Q: The target is a staphopain proregion domain-containing protein from Enterococcus faecium: MIGIFSIGITNTYASENSNFNINSQPIEEQAINFAKTDFEHSITSILLMENNTETDINYTLGSPFKMLDGENTANSSIFFPVFSDADNTIKYIYTVKKNTNGEYSGSISQFLAKELQNLVDSNITDTTLFFQDNSIYYSDNGQIKLLWKSPLSTEKNGVSSFTEKNDLISVNIKNKSELLTT

The starting minibinder is: MERIKYIEVNGVKIRVRIFYDEDGNLHVKLSAKGYPFTYFYDDDDLDAFEFLFFGFILKIEVK

Backbone model:
């Protein structure tokens, strides 16, 4: 091989091909509309409260998903990965929830961000997330594995199976186009 | 103007830092030992808000 050849194939890794999908219940349009406005204020709040000087780093919402619970009941919270445009990694999880008074609220946290990024970097291409006993599990070729264990969890042996749910959609959480085209 | 209050849920002590900006918008940071930070924003003058905290729906009184 002779060295005058420039190669621009640095993005052939599986994780960069955006072939990571989460099976999720459908996301209601009203929650997405709320997120379009509230997210910008929520991310600004972090910078303000942390006295952060990283003012030229932009953040982008990925596509939202829901987790299933172990009671075959949909979790009503809606999770959006928050990507740093500096390195395209998940830095935060933005959460939208409908309150008991019917209004939406948003919060943002580092909760789950690192663990979800580890899945994105793995060779898993399709997964479903499950929330049970204050912990989060994921599916890998039919096996249920622990993703995040809450310090509040009382489950000693973990959870090895969940009931399948109908009407799931496949969400590529790295896609940002439909949510934040503005 | 910043306020700090503490609440306890299932033996976990949560520090709640409440701040209103110049436009009157609400900013909240929640922290607890061994837990990641959580941030909440709202443009209304709320008495309380709800969010998911590690498997619990928490209601935080602002006033």
């Amino acid at each position: 091989m002779i060295g005058i050849f420039s190669i621009g194939i640095t993005n052939t890794y599986a994780s960069e091909n955006s072939n990571f999908n989460i099976n999720s219940q459908p996301i209601e349009e009203q929650a997405i509309n709320f997120a379009k406005t509230d997210f910008e204020h929520s991310i600004t709040s972090i910078l303000l409260m942390e006295n952060n000087t990283e003012t030229d780093i932009n953040y982008t919402l990925g596509s939202p998903f829901k987790m299933l619970d172990g009671e075959n009941t949909a979790n009503s919270s809606i999770f959006f990965p928050v990507f740093s445009d500096a390195d395209n990694t998940i830095k935060y999880i933005y959460t939208v929830k409908k309150n008991t008074n019917g209004e939406y609220s948003g919060s943002i946290s580092q909760f789950l961000a690192k663990e979800l990024q580890n899945l994105v970097d793995s060779n898993i291409t399709d997964t479903t997330l499950f929330f049970q006993d204050n912990s989060i599990y994921y599916s890998d070729n039919g096996q249920i594995k622990l993703l995040w264990k809450s310090p509040l969890s009382t489950e000693k042996n973990g959870v090895s199976s969940f009931t399948e749910k109908n009407d799931l959609i496949s969400v590529n959480i790295k896609n940002k186009s439909e949510l934040l085209t503005t | 103007m910043e306020r700090i209050k503490y609440i306890e849920v299932n033996g976990v002590k949560i520090r709640v830092r409440i701040f209103y900006d110049e436009d009157g918008n609400l900013h909240v940071k929640l922290s607890a030992k061994g837990y990641p930070f959580t941030y909440f924003y709202d443009d209304d003058d709320l008495d309380a808000f709800e969010f998911l905290f590690f498997g619990f729906i928490l209601k935080i009184e602002v006033k």

Where do they meet?

A: The site spans a target helix carrying S45, L48, M49 and E50, strands carrying K97, S107 to S109 and W148, and loops carrying F111, N134 and S150 to L152. All structures and binding outcomes here are computed predictions, not measurements.

Q: Call the best design so far the parent. How does the binder mutation K29→H compare with it?

A: It probably underperforms the parent. Histidine keeps contact with target M49 and hydrogen-bonds to S45, but gives up lysine's salt bridge to target E50. Binder R17 also loses its hydrogen bond to the M49 backbone.

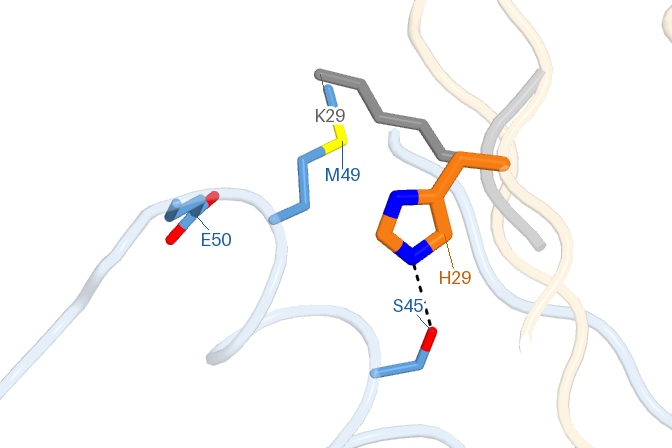
K29→H by target S45, M49 and E50, with the old side chain gray, the new one orange and target residues blue. Only one of the repeated predictions is pictured each time, with dashes for its possible hydrogen bonds; only those that persist from model to model count as bonds in the text.

Q: Is F54→I an upgrade?

A: No, a predicted downgrade. This loop phenylalanine rests against target F111 and W148, and the isoleucine candidate cannot be placed reliably. A side chain that branches next to the backbone may fit the loop poorly.

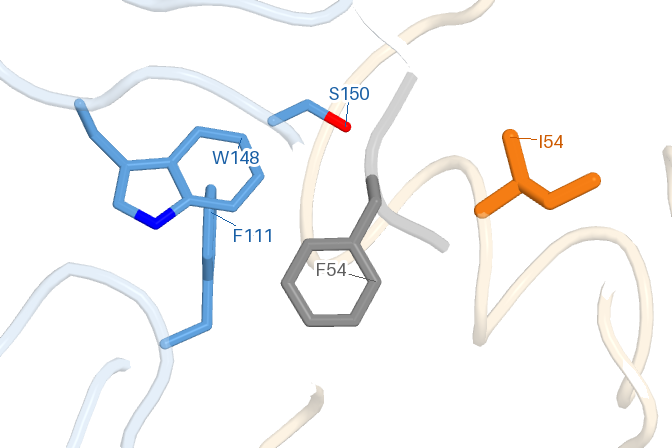
F54→I laid onto the parent's pose, with target F111, W148 and S150.

Q: If we swap in V28→E, does the binder hold on any differently?

A: Yes, it is predicted to lose much of its hold. Valine, on strand 3, only grazes target M49, so direct contact explains little. The candidate's pose is uncertain, and a charge here may disturb the binder's own fold.

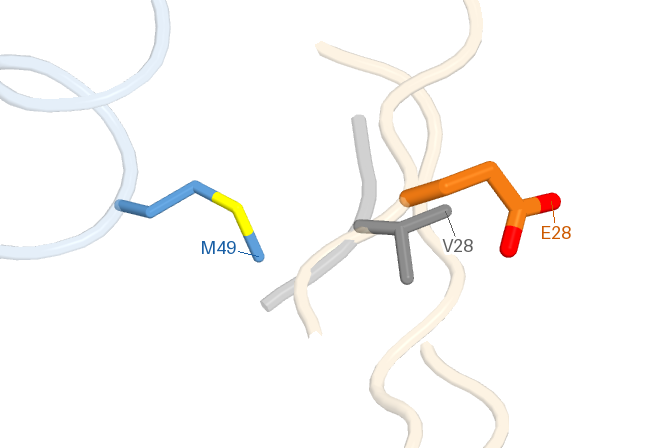
V28→E laid onto the parent's pose, with target M49.

Q: What does G55→S do to the strength of the complex?

A: It is expected to weaken it greatly. This loop glycine brushes target F131 and N134, and no dependable pose emerges with serine. The loop may need glycine's backbone freedom, or lack room for a side chain.

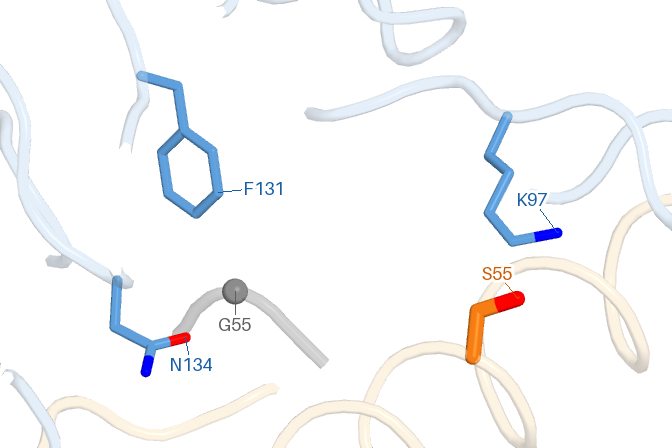
G55→S laid onto the parent's pose, with target K97, F131 and N134.

Q: How does binder E50→K measure up?

A: It probably matches the parent. This strand 5 glutamate pairs with target K97, whereas lysine finds no lasting partner. That salt bridge seems dispensable.

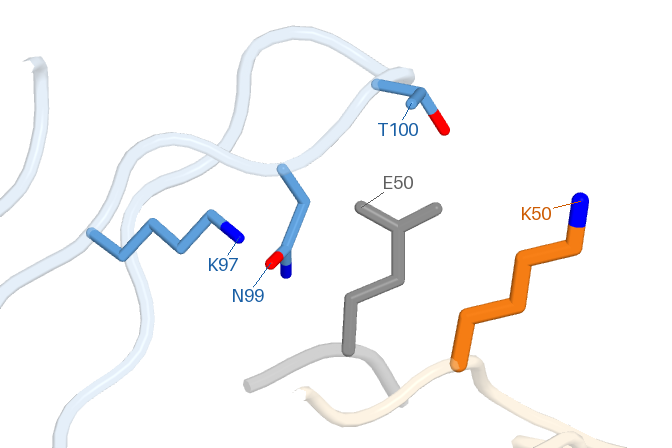
Binder E50→K by target K97, N99 and T100.

Q: Is F19→G an upgrade?

A: No, it is modelled as a downgrade. The ring on strand 2 covers target L48, and with glycine the binding pose is unclear. Removing the side chain likely costs hydrophobic contact and may loosen the strand.

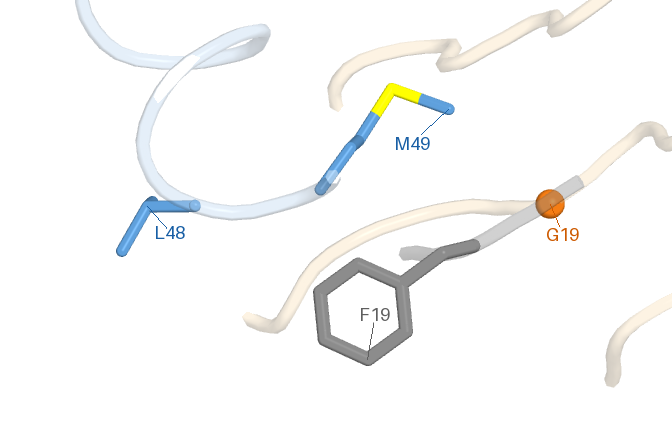
F19→G by target L48 and M49.

Q: Does F54→L change the binder's hold?

A: Yes, it is predicted to hold on better, and this candidate becomes the parent. Position 54 trades target F111 and W148 for P151 and L152, and its backbone hydrogen-bonds to S150. Binder V9 reaches target L152 and the G55 backbone bonds to target N134, though binder F19 and H27 lose some contact with the helix. Leucine, branching farther out than isoleucine, may let the two loops settle together.

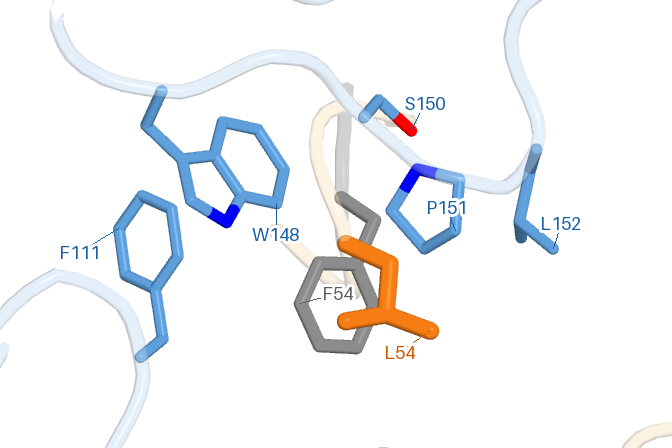
F54→L by target F111, W148, S150, P151 and L152.

Q: What does K29→D do to the complex?

A: It weakens it, by prediction. Aspartate touches target M49, but the salt bridge to target E50 is gone, as with histidine. Both results suggest that this strand 3 position needs a long, positive side chain.

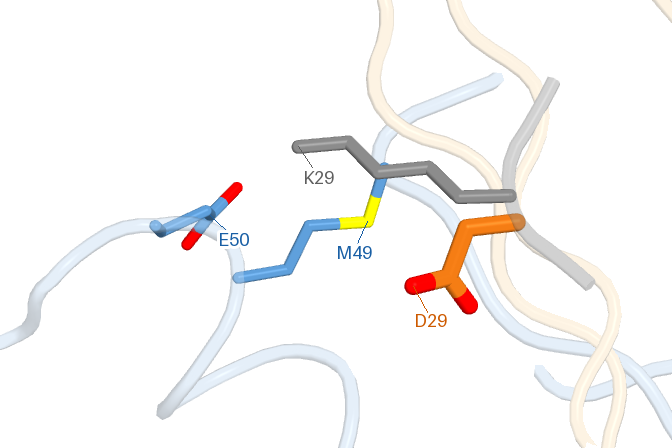
K29→D by target M49 and E50.

Q: How does F56→K compare with the parent?

A: It probably outperforms it, and is carried forward. Phenylalanine on strand 6 meets target N134, L152 and S153, while lysine keeps only L152 and binder G55 loses its bond to N134. Elsewhere, binder H27, P36 and E50 gain contact with target M49, F111 and N99, respectively. The local contacts alone do not explain the gain.

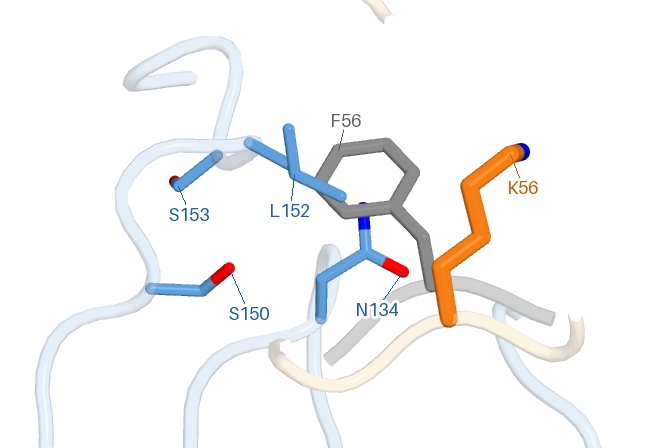
F56→K by target N134, S150, L152 and S153.

Q: Is F51→I an upgrade?

A: Yes, a large predicted upgrade, making it the new parent. Phenylalanine on strand 5 only skims target K97 and S107, whereas isoleucine sits against S107. Binder N10 gains target L152 and K56 gains target N134, though binder E50 loses a backbone bond to target S105. A smaller side chain that favors strands may seat the whole sheet better.

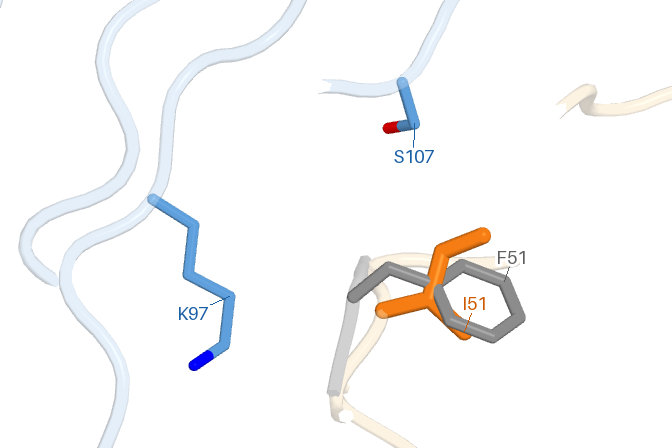
F51→I by target K97 and S107.

Q: With F37→P, does the binder hold on differently?

A: Not really; the computed hold is about the same, so the parent stays. Either loop residue hydrogen-bonds through its backbone to target S109, suggesting the ring matters little. Contacts with target N134, W148 and L152 drop away elsewhere at no clear cost.

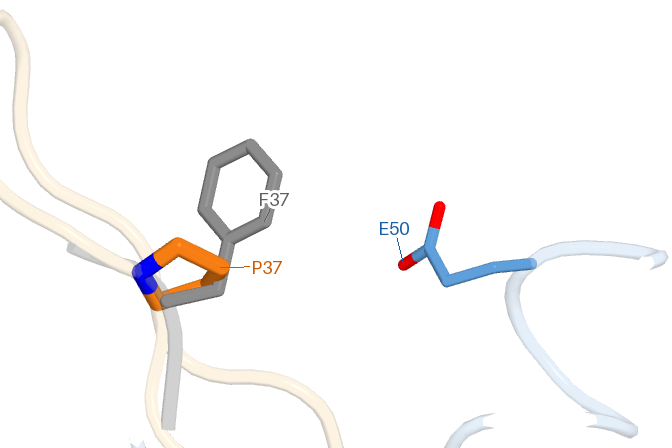
F37→P shown with target E50.

Q: What does D44→K do to binding strength?

A: Nothing notable is predicted. The loop aspartate has no consistent target partner, and lysine makes a salt bridge with target E103. Such a pair may add little if water competes for both charges, and the mutation is not kept.

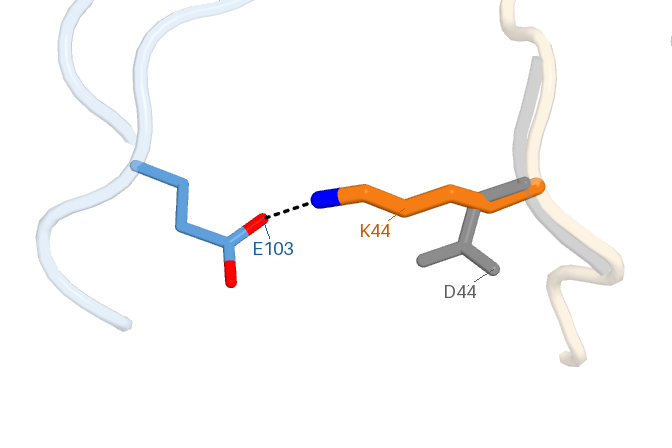
D44→K by target E103.

Q: How does K56→E fare against the parent?

A: It probably falls far short. Lysine lies against target N134 and L152, while the glutamate candidate has no trustworthy placement. Since both phenylalanine and lysine are accommodated, negative charge may be the trouble, though no contact shows why.

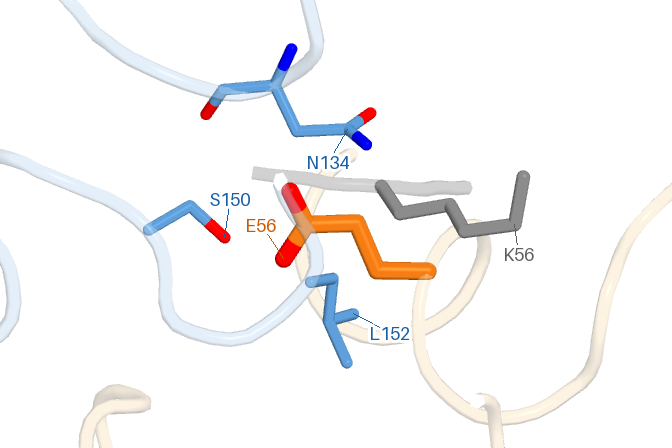
K56→E laid onto the parent's pose, with target N134, S150 and L152.

Q: Is F19→L an upgrade?

A: No, more of a sidegrade in the predictions, so phenylalanine stays. Leucine still covers target L48 and also reaches M49. Set beside glycine, this suggests the position needs hydrophobic bulk, aromatic or otherwise.

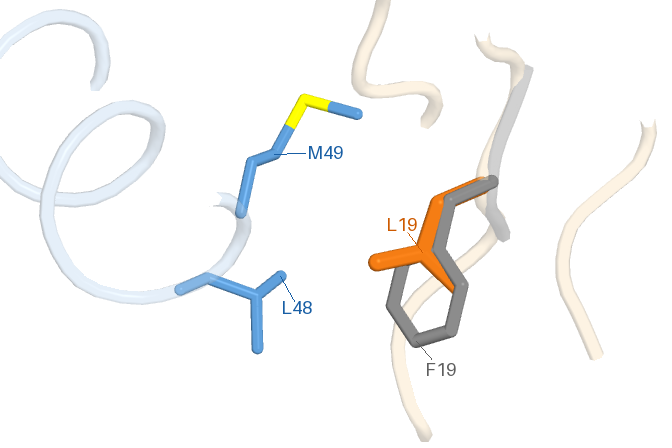
F19→L by target L48 and M49.

Q: If we swap in L54→N, does the hold change?

A: Yes, it is expected to slip. In the parent, leucine touches target W148, P151 and L152. Asparagine keeps W148 and the backbone bond to S150 but loses the other two, and binder V12 and E50 also shed contacts. A polar amide seems a poor substitute on this nonpolar patch.

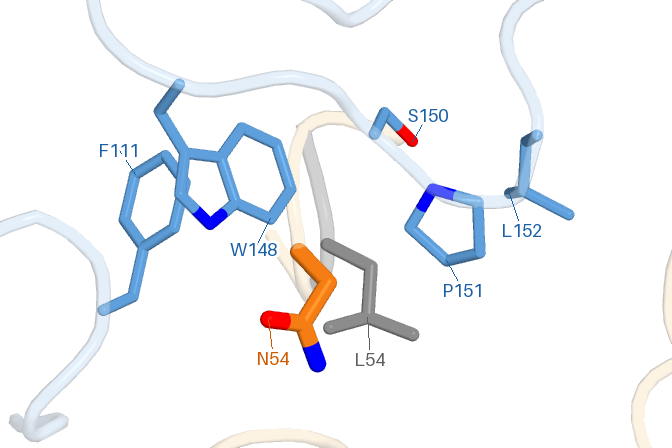
L54→N by target F111, W148, S150, P151 and L152.

Q: What does Y35→V do to the strength of the complex?

A: Little, as modelled, and tyrosine stays. In this loop, valine keeps target P151 but gives up W148. Binder L54 also loses W148, and N10 parts from target L152, so those contacts appear to have some slack.

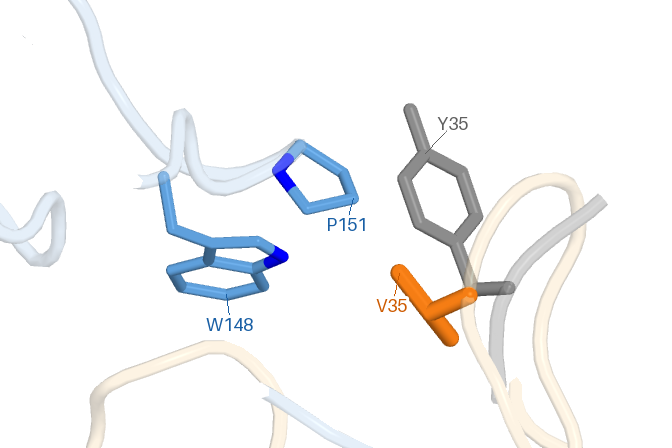
Y35→V by target W148 and P151.

Q: How does H27→Y compare with the parent?

A: It probably matches it, and is not kept. From strand 3, either ring lies across target S45, L48 and M49, but tyrosine lacks histidine's hydrogen bond to S45. Covering the helix may count for more than that bond.

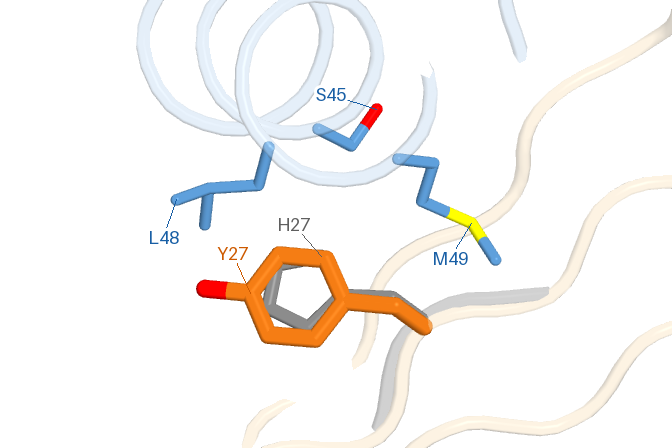
H27→Y by target S45, L48 and M49.

Q: Which candidate is best overall?

A: The one carrying F51→I + F54→L + F56→K, predicted to bind far better than the start and with a confidently modelled interface: MERIKYIEVNGVKIRVRIFYDEDGNLHVKLSAKGYPFTYFYDDDDLDAFEILFLGKILKIEVK

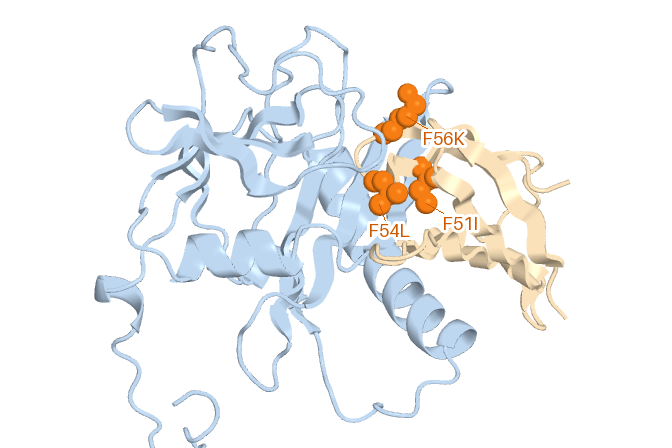
The whole complex, with the target pale blue, the binder pale orange and the side chains from F51→I + F54→L + F56→K as orange spheres.

Q: What does this target want from a binder?

A: The predictions favor compact, hydrophobic isoleucine at binder position 51 against target S107, leucine at 54 against target P151 and L152, and lysine at 56 beside target N134 and L152. Along the helix, they favor lysine at 29 to pair with target E50, a sizeable hydrophobe at 19 over target L48, and either histidine or tyrosine at 27. Binder residues 37 to 39 hydrogen-bond along target I108 and S109, though 38 and 39 are untested.

They disfavor acidic residues at binder positions 28, 29 and 56, histidine at 29, glycine at 19, isoleucine or asparagine at 54, and serine in place of G55. Positions 35, 37, 44 and 50 tolerate the mutations tried, so the predicted worth of a salt bridge or an aromatic ring depends on where it sits.